# Designing a minibinder for a YtkA-like protein

The target is a YtkA-like domain-containing protein from Gemmatimonadota.

Target sequence: MSIRARGVLLACASGLVVMGADCGPPRRPEIRQGSKSYLFNITSDPIPPHAREPVIYTVTVRDRESGQPIETGEGRIFANTLEGARTYDGFTKAPAVGTYTAKLHFVAAGQWAIGIQFHSDSTKPLEKTEWMQDVLQERPGTP

Starting binder: SLYFDRMLEKMNEEEFEEFLREEGLFSDKVSEEDKEKLRELFREAKKSGDFDALSWFQFQLKR

Computed backbone of the complex, before any changes:
């Protein structure tokens, strides 16, 4: 004897539109680097860099072990291509805590190796970090 | 730097001095003491494979 059971189960196979659209926090366009003793947070203006216009780097530095900002450091940012193009600038202390600025001029578009040399004071060993950056072609009308 | 250090690593001392002349670092405005320091740092970098002290000293001379 088969019994026809009348069951209407509410199958909510609805695509719960879980807002994939904006679920993550806003991404800040920053680069994170580190050395043996330091943590670096790096941003630039513009992002990405363009050839033959000023690019302002803002670098925040913290001690890796304590997490404390470093106000007393000396450093520079530098960049090179395989073809031998080079640019660099020394850090200037910015008003923000543990923050330094520098300005680069990329003479050509293409892939650059960019890096930082830094120490917390002149008595400490220099440390270096590097990353690769694509620099876009010059924009019309830039100085 | 990955590219710059590789370039220096392939130079001998004579090529390095010529490179420095092109950069303006072996001019009469640079003391003989600083020129010898550059030579010493280059020799040490060639032995160690670490060019950080050399590149920092070059930066300081141009600043």
């Amino acid at each position: 004897m088969s019994i026809r059971a009348r069951g209407v189960l509410l199958a909510c196979a609805s695509g719960l539109v879980v807002m994939g659209a904006d679920c993550g926090p806003p991404r800040r366009p920053e680069i994170r680097q580190g050395s043996k003793s330091y943590l670096f947070n790096i941003t630039s203006d513009p992002i990405p860099p363009h050839a033959r216009e000023p690019v302002i780097y803002t670098v925040t530095v913290r001690d890796r072990e304590s997490g404390q900002p470093i106000e007393t450091g000396e450093g520079r940012i530098f960049a090179n291509t395989l073809e031998g193009a080079r640019t660099y600038d020394g850090f200037t202390k910015a008003p923000a805590v543990g923050t330094y600025t520098a300005k680069l001029h990329f003479v050509a578009a293409g892939q650059w190796a960019i890096g930082i040399q830094f120490h917390s004071d002149s008595t400490k060993p220099l440390e270096k970090t590097e990353w690769m950056q694509d620099v876009l072609q010059e924009r019309p009308g830039t100085p | 730097s990955l590219y710059f250090d590789r370039m220096l690593e392939k130079m001998n001392e004579e090529e390095f001095e010529e490179f420095l002349r092109e950069e303006g670092l072996f001019s009469d405005k640079v003391s003989e003491e600083d020129k010898e320091k550059l030579r010493e740092l280059f020799r040490e970098a060639k032995k160690s494979g670490d060019f950080d002290a050399l590149s920092w000293f070059q930066f300081q001379l141009k600043r």

All structures and binding outcomes here are computed predictions, not measurements.

## 1. Positions 2, 5 and 59

The binder's mutations are leucine 2 to alanine, aspartate 5 to glutamate and phenylalanine 59 to tryptophan. On the target, Leu2's backbone hydrogen-bonds to Glu130, Asp5 forms a salt bridge with Lys128, and Phe59 lies against Arg76, Tyr88 and Gly90. Does this variant bind more strongly or more weakly than the starting design?

Prediction: More weakly, so the starting design remains the current lead. Those contacts survive, but the longer Glu5 approaches the target's Glu130, which may repel it. The binder's Ser1 and Phe19 also lose contacts.

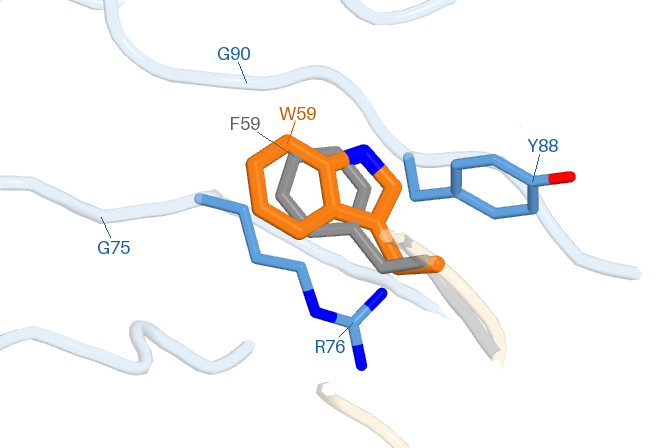
Phenylalanine 59 to tryptophan near the target's Arg76, Tyr88 and Gly90, with the old side chain gray, the new one orange and target residues blue. Each close-up shows one of several predicted models, with close polar atoms joined by dashes; the description keeps to bonds found in a majority of the models.

## 2. Positions 3, 23, 56 and 63

This variant changes tyrosine 3 to glutamine, glutamate 23 to glutamine, tryptophan 56 to glutamate and arginine 63 to phenylalanine. Tyr3 covers the target's Asn80, Thr81, Leu82, Ala113 and Met132, while Trp56 covers its Glu74, Gly75, Arg76, Gln117 and Leu126. Glu23 pairs with the target's Arg86, and Arg63 has no lasting partner. Does the variant outperform the current lead?

Prediction: No, it falls far short. No reliable complex emerges, plausibly because large aromatic surfaces and a salt bridge are removed together.

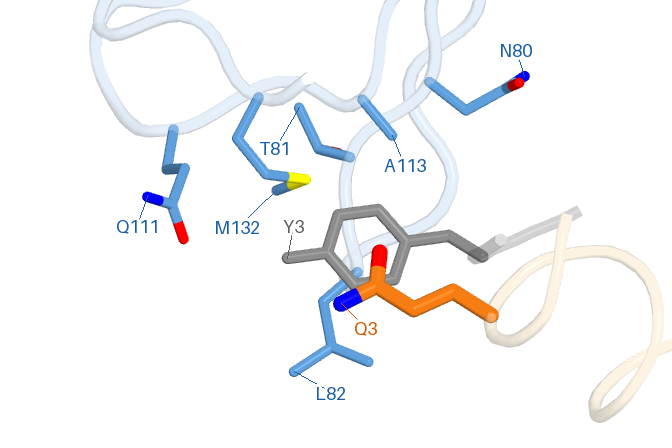
Tyrosine 3 to glutamine, laid onto the earlier pose, near the target's Leu82, Ala113 and Met132.

## 3. Position 5

Asp5, in the binder's first helix, pairs with the target's Lys128. Does aspartate 5 to methionine strengthen binding?

Prediction: No, binding weakens. Uncharged Met5 finds no stable partner, so the lost salt bridge is the likely cost.

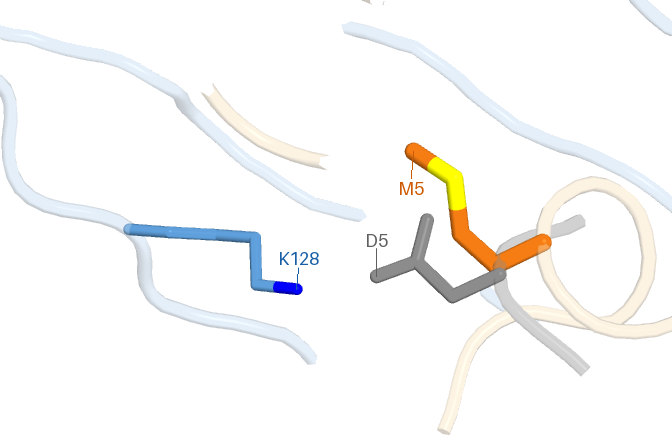
Aspartate 5 to methionine beside the target's Lys128.

## 4. Position 5 again

Should aspartate 5 to tyrosine, another replacement for the partner of the target's Lys128, be kept for affinity maturation?

Prediction: No, it seems to undermine binding severely. The binder cannot be placed with confidence. Tyrosine gives up the charge, as methionine does, and its rigid ring may also be harder to accommodate.

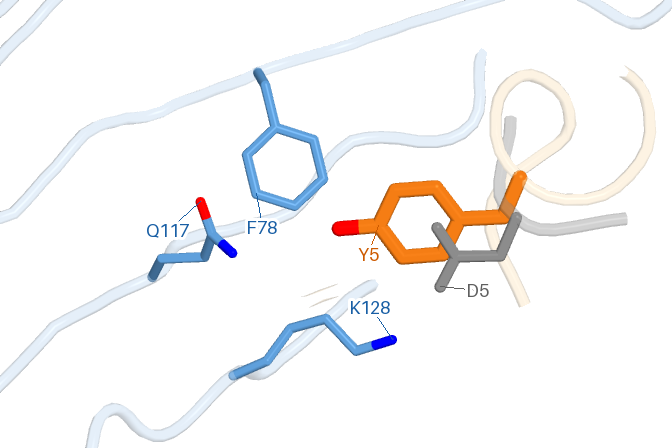
Aspartate 5 to tyrosine near the target's Phe78, Gln117 and Lys128.

## 5. Positions 1, 55, 59 and 63

Ser1 touches the target's Phe78 and hydrogen-bonds to its Asn80 and Glu130. Ser55 hydrogen-bonds to the target's Gln117, Phe59 rests by its Tyr88, and Arg63 is free. Is there any benefit from serine 1 to arginine, serine 55 to asparagine, phenylalanine 59 to aspartate and arginine 63 to threonine?

Prediction: None; the set is a major liability. The binding mode becomes uncertain. Trading the Phe59 ring for a small, charged group is one possible cause.

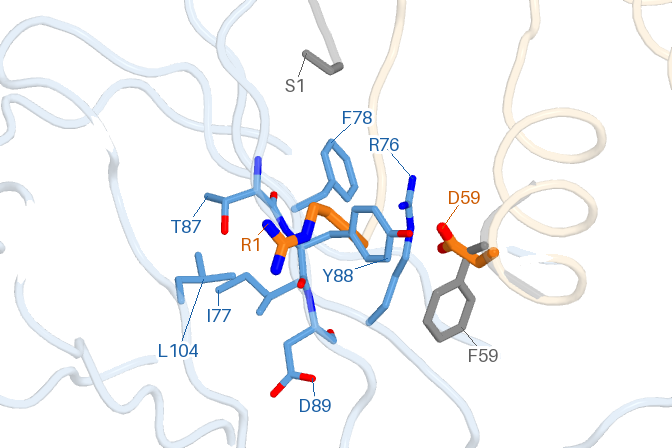
Phenylalanine 59 to aspartate and serine 1 to arginine, laid onto the earlier pose, with the target's Arg76, Phe78 and Tyr88.

## 6. Position 55

Ser55, in the binder's fourth helix, hydrogen-bonds to the target's Gln117. Is serine 55 to threonine positive, negative or null for affinity?

Prediction: Positive, most likely, and this becomes the current lead. Thr55 keeps the bond, and its extra methyl may steady the hydroxyl. At the binder's far end, Leu2 reaches the target's Ala113, while Ser1 leaves the target's Phe78 and Asn80 and adds a bond to Glu130.

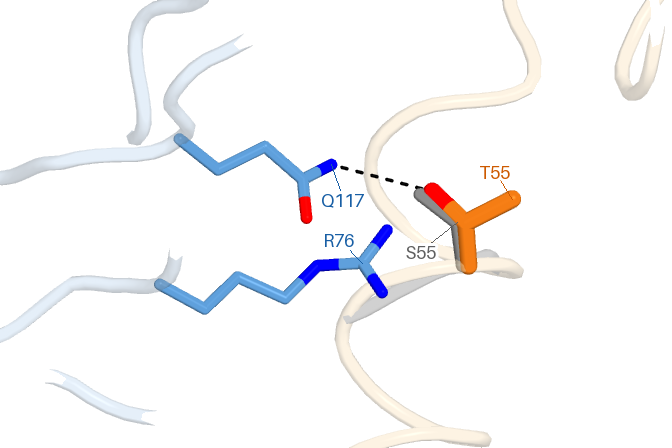
Serine 55 to threonine beside the target's Arg76 and Gln117.

## 7. Positions 1, 2, 52 and 56

The mutations are serine 1 to asparagine, leucine 2 to lysine, aspartate 52 to arginine and tryptophan 56 to asparagine. On the target, Ser1 now bonds to Lys128 and Glu130, and Leu2 touches Ala113 and Met132. Asp52 engages the target's Gln117 and Lys128, and Trp56 covers the patch around its Arg76. Is this variant stronger or weaker than the current lead?

Prediction: Much weaker. It has no dependable docked position. Arg52 would face the target's Lys128 with a like charge, and Asn56 is probably too small to replace tryptophan.

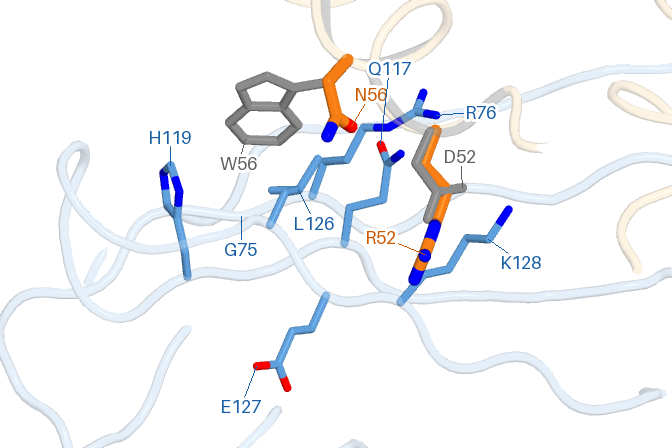
Tryptophan 56 to asparagine and aspartate 52 to arginine, laid onto the earlier pose, near the target's Arg76, Gln117 and Lys128.

## 8. Positions 1, 3, 55 and 62

Ser1 bonds to the target's Lys128 and Glu130, Tyr3 sits by its Leu82, Thr55 bonds to its Gln117, and Lys62 grazes its Tyr88. Do serine 1 to aspartate, tyrosine 3 to tryptophan, threonine 55 to aspartate and lysine 62 to isoleucine together outperform the current lead?

Prediction: No, they underperform badly. No trustworthy pose results. Asp1 may repel the target's Glu130 and Trp3 may be too bulky, but neither is tested alone.

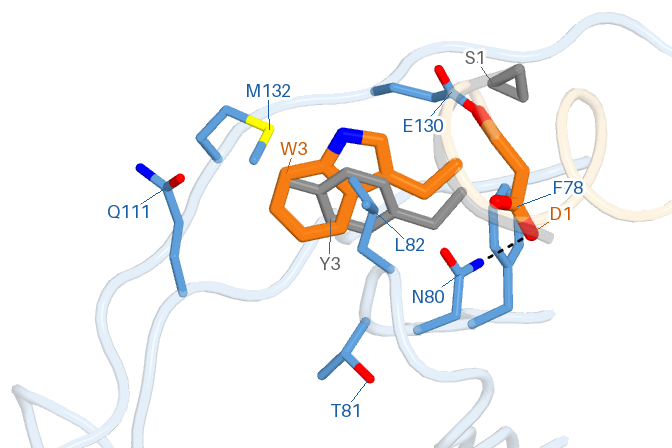
Tyrosine 3 to tryptophan and serine 1 to aspartate near the target's Leu82, Glu130 and Met132.

## 9. Positions 2, 7 and 60

Leu2 touches the target's Ala113 and Met132 and makes a backbone bond to its Glu130. The binder's Met7 and Gln60 have no regular partners. Do leucine 2 to isoleucine, methionine 7 to glutamine and glutamine 60 to lysine strengthen binding?

Prediction: Yes, and all three enter the current lead. Lys60 forms a salt bridge with the target's Glu74, a plausible source of the gain. Ile2 keeps the backbone bond and leans on the target's Glu130, Gln7 brushes its Gly84, and Ser1 returns to its Phe78 and Asn80.

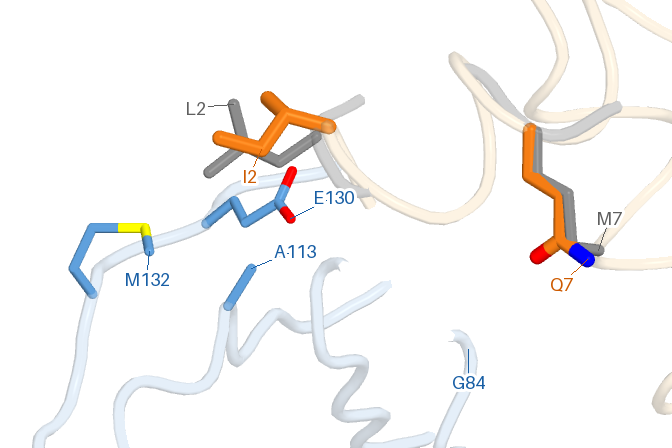
Leucine 2 to isoleucine and methionine 7 to glutamine near the target's Gly84, Ala113 and Glu130.

## 10. Positions 4, 7, 19 and 60

Phe4 lies against the target's Asn80 and Arg86, Gln7 and Phe19 lightly touch its Gly84 and Arg86 respectively, and Lys60 pairs with its Glu74. Should phenylalanine 4 to leucine, glutamine 7 to glutamate, phenylalanine 19 to leucine and lysine 60 to methionine go forward?

Prediction: No, they seem to harm binding greatly. Glu7 and Met60 hold no contacts, and both leucines only skim the target. Losing the salt bridge and the flat rings beside the target's Arg86 could each contribute.

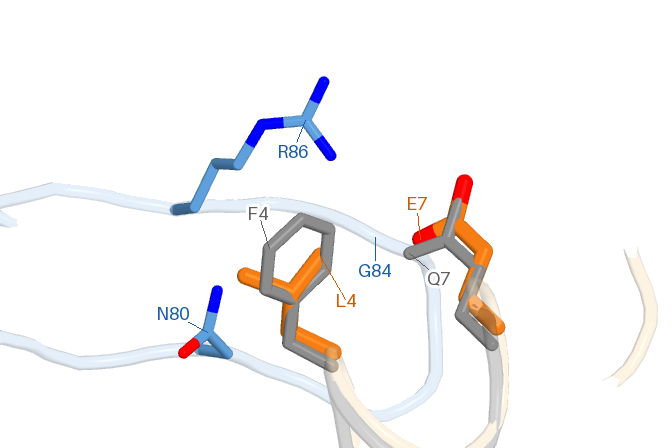
Phenylalanine 4 to leucine and glutamine 7 to glutamate near the target's Asn80, Gly84 and Arg86.

## 11. Positions 6, 9, 40 and 62

This variant changes arginine 6 to alanine, glutamate 9 to glutamine, glutamate 40 to lysine and lysine 62 to serine. Only Lys62 reaches the target, just grazing Tyr88. Is there any binding benefit?

Prediction: Yes, a benefit, and the variant becomes the current lead. Ser62 nestles against the target's Tyr88 and hydrogen-bonds to it, suggesting that a short hydroxyl side chain suits this spot. Ser1 and Phe19 also gain contact with the target's Ala113 and Arg86 respectively. The other mutations stay off the interface but could help indirectly.

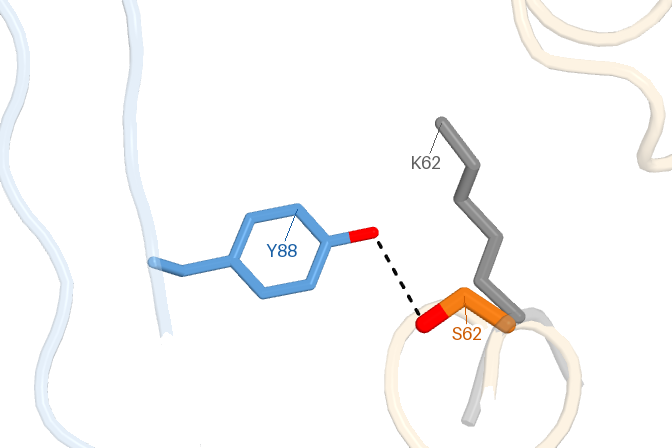
Lysine 62 to serine beside the target's Tyr88.

## 12. Positions 1, 52 and 59

On the target, Ser1 meets Phe78, Asn80 and Ala113, Asp52 engages Gln117 and Lys128, and Phe59 covers Arg76, Tyr88 and Gly90. How do serine 1 to alanine, aspartate 52 to glutamate and phenylalanine 59 to tyrosine rate for affinity?

Prediction: Strongly negative, most likely. Ala1 loses the hydrogen bond to the target's Asn80 and retains only Phe78. Glu52 and Tyr59 keep their partners, and Glu52 even adds contact, so the contacts only partly explain the drop.

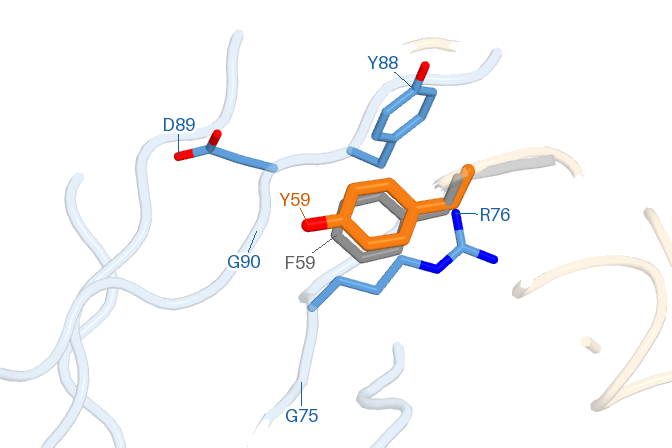
Phenylalanine 59 to tyrosine near the target's Arg76, Tyr88 and Gly90.

## 13. Positions 2, 19, 56 and 59

Ile2 rests on the target's Glu130 and Phe19 on its Arg86, while Trp56 and Phe59 both meet its Arg76. With isoleucine 2 to asparagine, phenylalanine 19 to glutamine, tryptophan 56 to leucine and phenylalanine 59 to tyrosine, is binding stronger or weaker?

Prediction: Far weaker. The complex cannot be modelled reliably. Leu56 stays hydrophobic but may lack tryptophan's breadth, though the accompanying mutations cloud that reading.

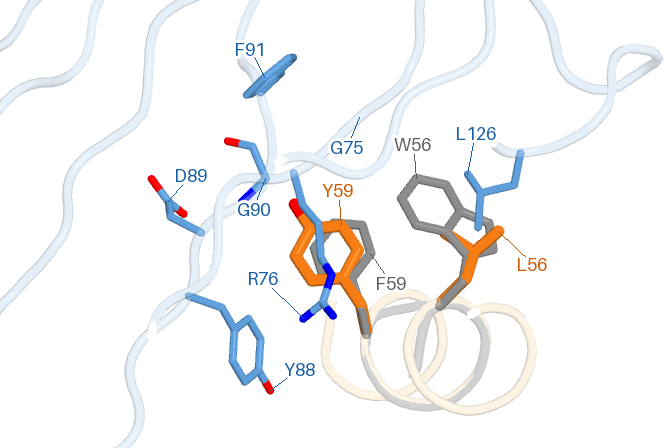
Phenylalanine 59 to tyrosine and tryptophan 56 to leucine, laid onto the earlier pose, near the target's Arg76, Tyr88 and Leu126.

## 14. Positions 22, 53, 57 and 58

The mutations are glutamate 22 to arginine, alanine 53 to leucine, phenylalanine 57 to glutamine and glutamine 58 to methionine. None of the old residues touches the target consistently. Does this variant outperform the current lead?

Prediction: Yes, and it takes over as the current lead. Met58 brushes the target's Arg86, and Gln7 now hydrogen-bonds to the backbone of the target's Leu82. These changes explain little, so the gain may come from how the binder's helices settle.

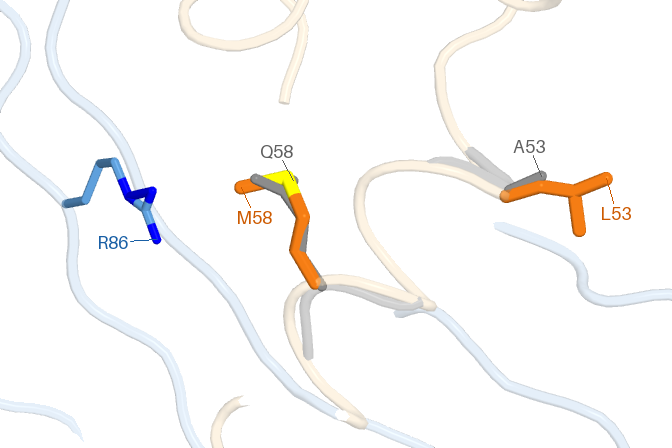
Glutamine 58 to methionine and alanine 53 to leucine, with the target's Arg86.

## 15. Positions 4, 23, 56 and 60

Phe4 and Glu23 both engage the target's Arg86, while Trp56 and Lys60 both meet its Glu74. Do phenylalanine 4 to asparagine, glutamate 23 to tyrosine, tryptophan 56 to glutamine and lysine 60 to arginine strengthen binding?

Prediction: No, binding weakens sharply. The binder's placement is unresolved. Arg60 preserves the charge, so the lost Phe4 and Trp56 rings and the lost Glu23 salt bridge are likelier causes.

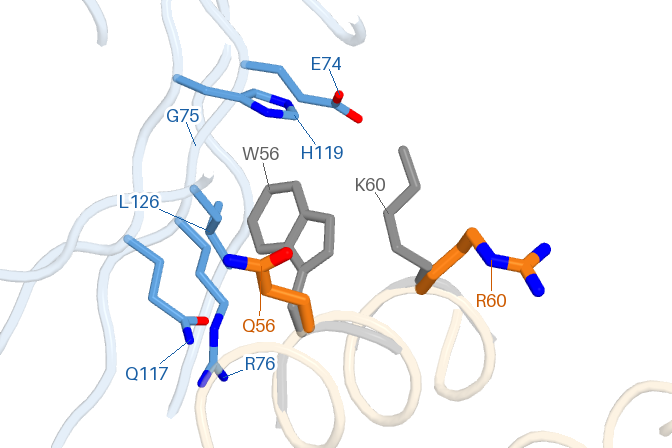
Tryptophan 56 to glutamine and lysine 60 to arginine, laid onto the earlier pose, near the target's Glu74, Arg76 and Gln117.

## 16. Positions 2, 3 and 63

Ile2 makes its backbone bond to the target's Glu130, Tyr3 spans its surface from Asn80 to Met132, and Arg63 is unpaired. Should isoleucine 2 to alanine, tyrosine 3 to leucine and arginine 63 to tryptophan be adopted?

Prediction: No, they seem to reduce binding. Ala2 keeps the bond and Trp63 gains the target's Asp89 and Gly90. However, Leu3 no longer reaches the target's Met132 and Ser1 slips off its Ala113, which may outweigh that gain.

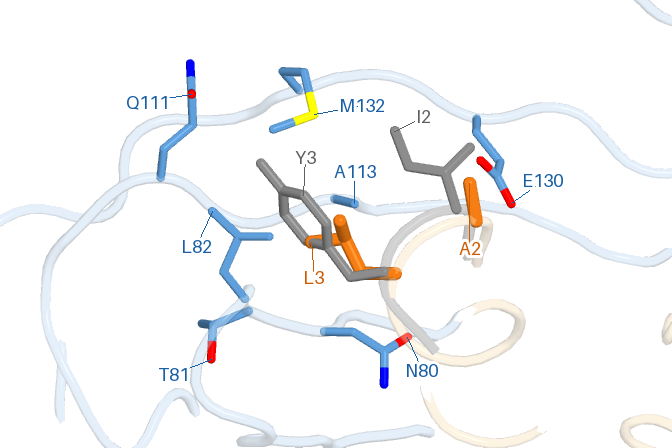
Tyrosine 3 to leucine and isoleucine 2 to alanine near the target's Ala113, Glu130 and Met132.

## 17. Positions 4, 23 and 52

Phe4 lies against the target's Arg86, Glu23 forms a salt bridge with it, and Asp52 forms another with the target's Lys128. Is anything gained from phenylalanine 4 to aspartate, glutamate 23 to aspartate and aspartate 52 to arginine?

Prediction: No, the set is a serious liability. No convincing complex forms. Arg52 probably repels the target's Lys128, Asp4 lacks the ring, and Asp23 may be too short.

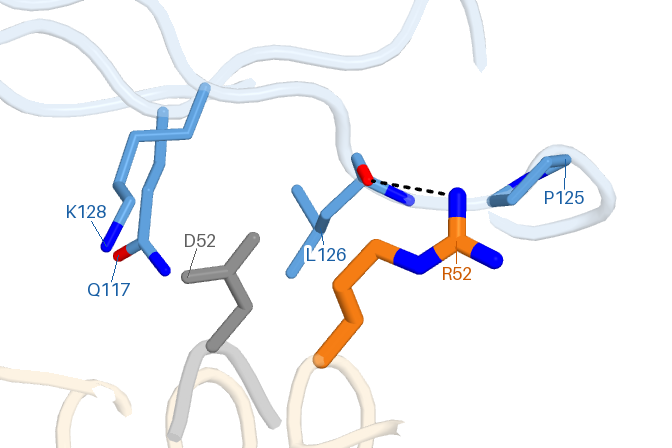
Aspartate 52 to arginine near the target's Gln117, Leu126 and Lys128.

## 18. Positions 2, 7, 59 and 60

On the target, Ile2 bonds to Glu130, Gln7 bonds to the backbone of Thr81 and Leu82, Phe59 covers Arg76, Tyr88 and Gly90, and Lys60 pairs with Glu74. Are isoleucine 2 to methionine, glutamine 7 to arginine, phenylalanine 59 to tryptophan and lysine 60 to glycine positive, negative or null?

Prediction: Very negative, most likely. Met2 keeps its bond, but Arg7 loses the backbone bonds, and Trp59 trades the target's Gly90 for Phe78. Gly60 gives up the salt bridge and may also loosen the helix.

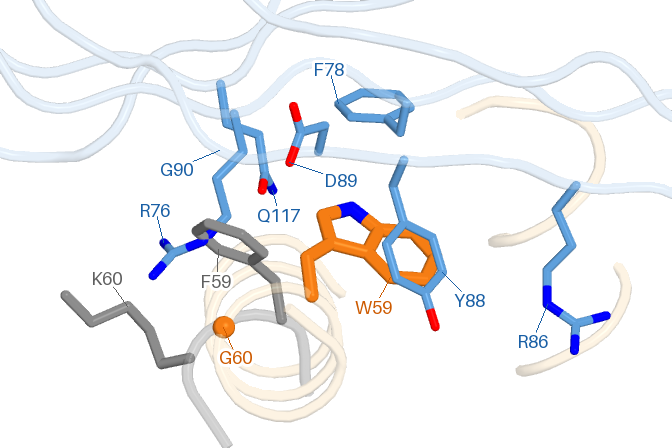
Phenylalanine 59 to tryptophan and lysine 60 to glycine near the target's Arg76, Phe78 and Tyr88.

## What this target wants

The best design is variant 14, which also carries the mutations of variants 6, 9 and 11. It is predicted to bind far better than the starting design, with a confidently modelled interface.

Final binder: SIYFDAQLQKMNEEEFEEFLRREGLFSDKVSEEDKEKLRKLFREAKKSGDFDLLTWQMFKLSR

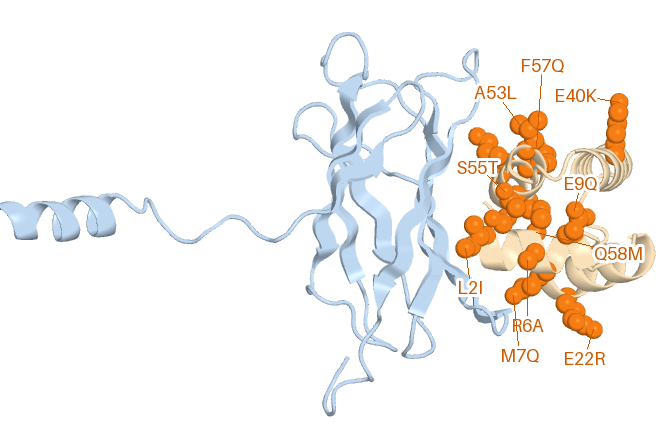
The final complex, with the target pale blue, the binder pale orange and side chains that differ from the start as orange spheres.

The predictions favor a binder whose first and fourth helices lay aromatic side chains across the target's strands and an adjoining loop. Tyr3 sits by the target's Leu82 and Met132, Phe4 by its Arg86 (joined by Phe19 from the second helix), and Trp56 and Phe59 by its Arg76.

Around these rings they favor matched charges: Asp5 and Asp52 for the target's Lys128, Glu23 for its Arg86, and Lys60 for its Glu74. Small hydroxyl side chains suit binder positions 1, 55 and 62, bonding to the target's Asn80, Gln117 and Tyr88 respectively. Gln7 bonds to the target's loop backbone, and Ile2 holds the target's Glu130 through its own backbone.

The predictions argue against neutralizing or reversing those charges and against replacing the rings, even with other aromatics. Only positions 5 and 55 are tested alone, so the other preferences are inferred from combined mutations.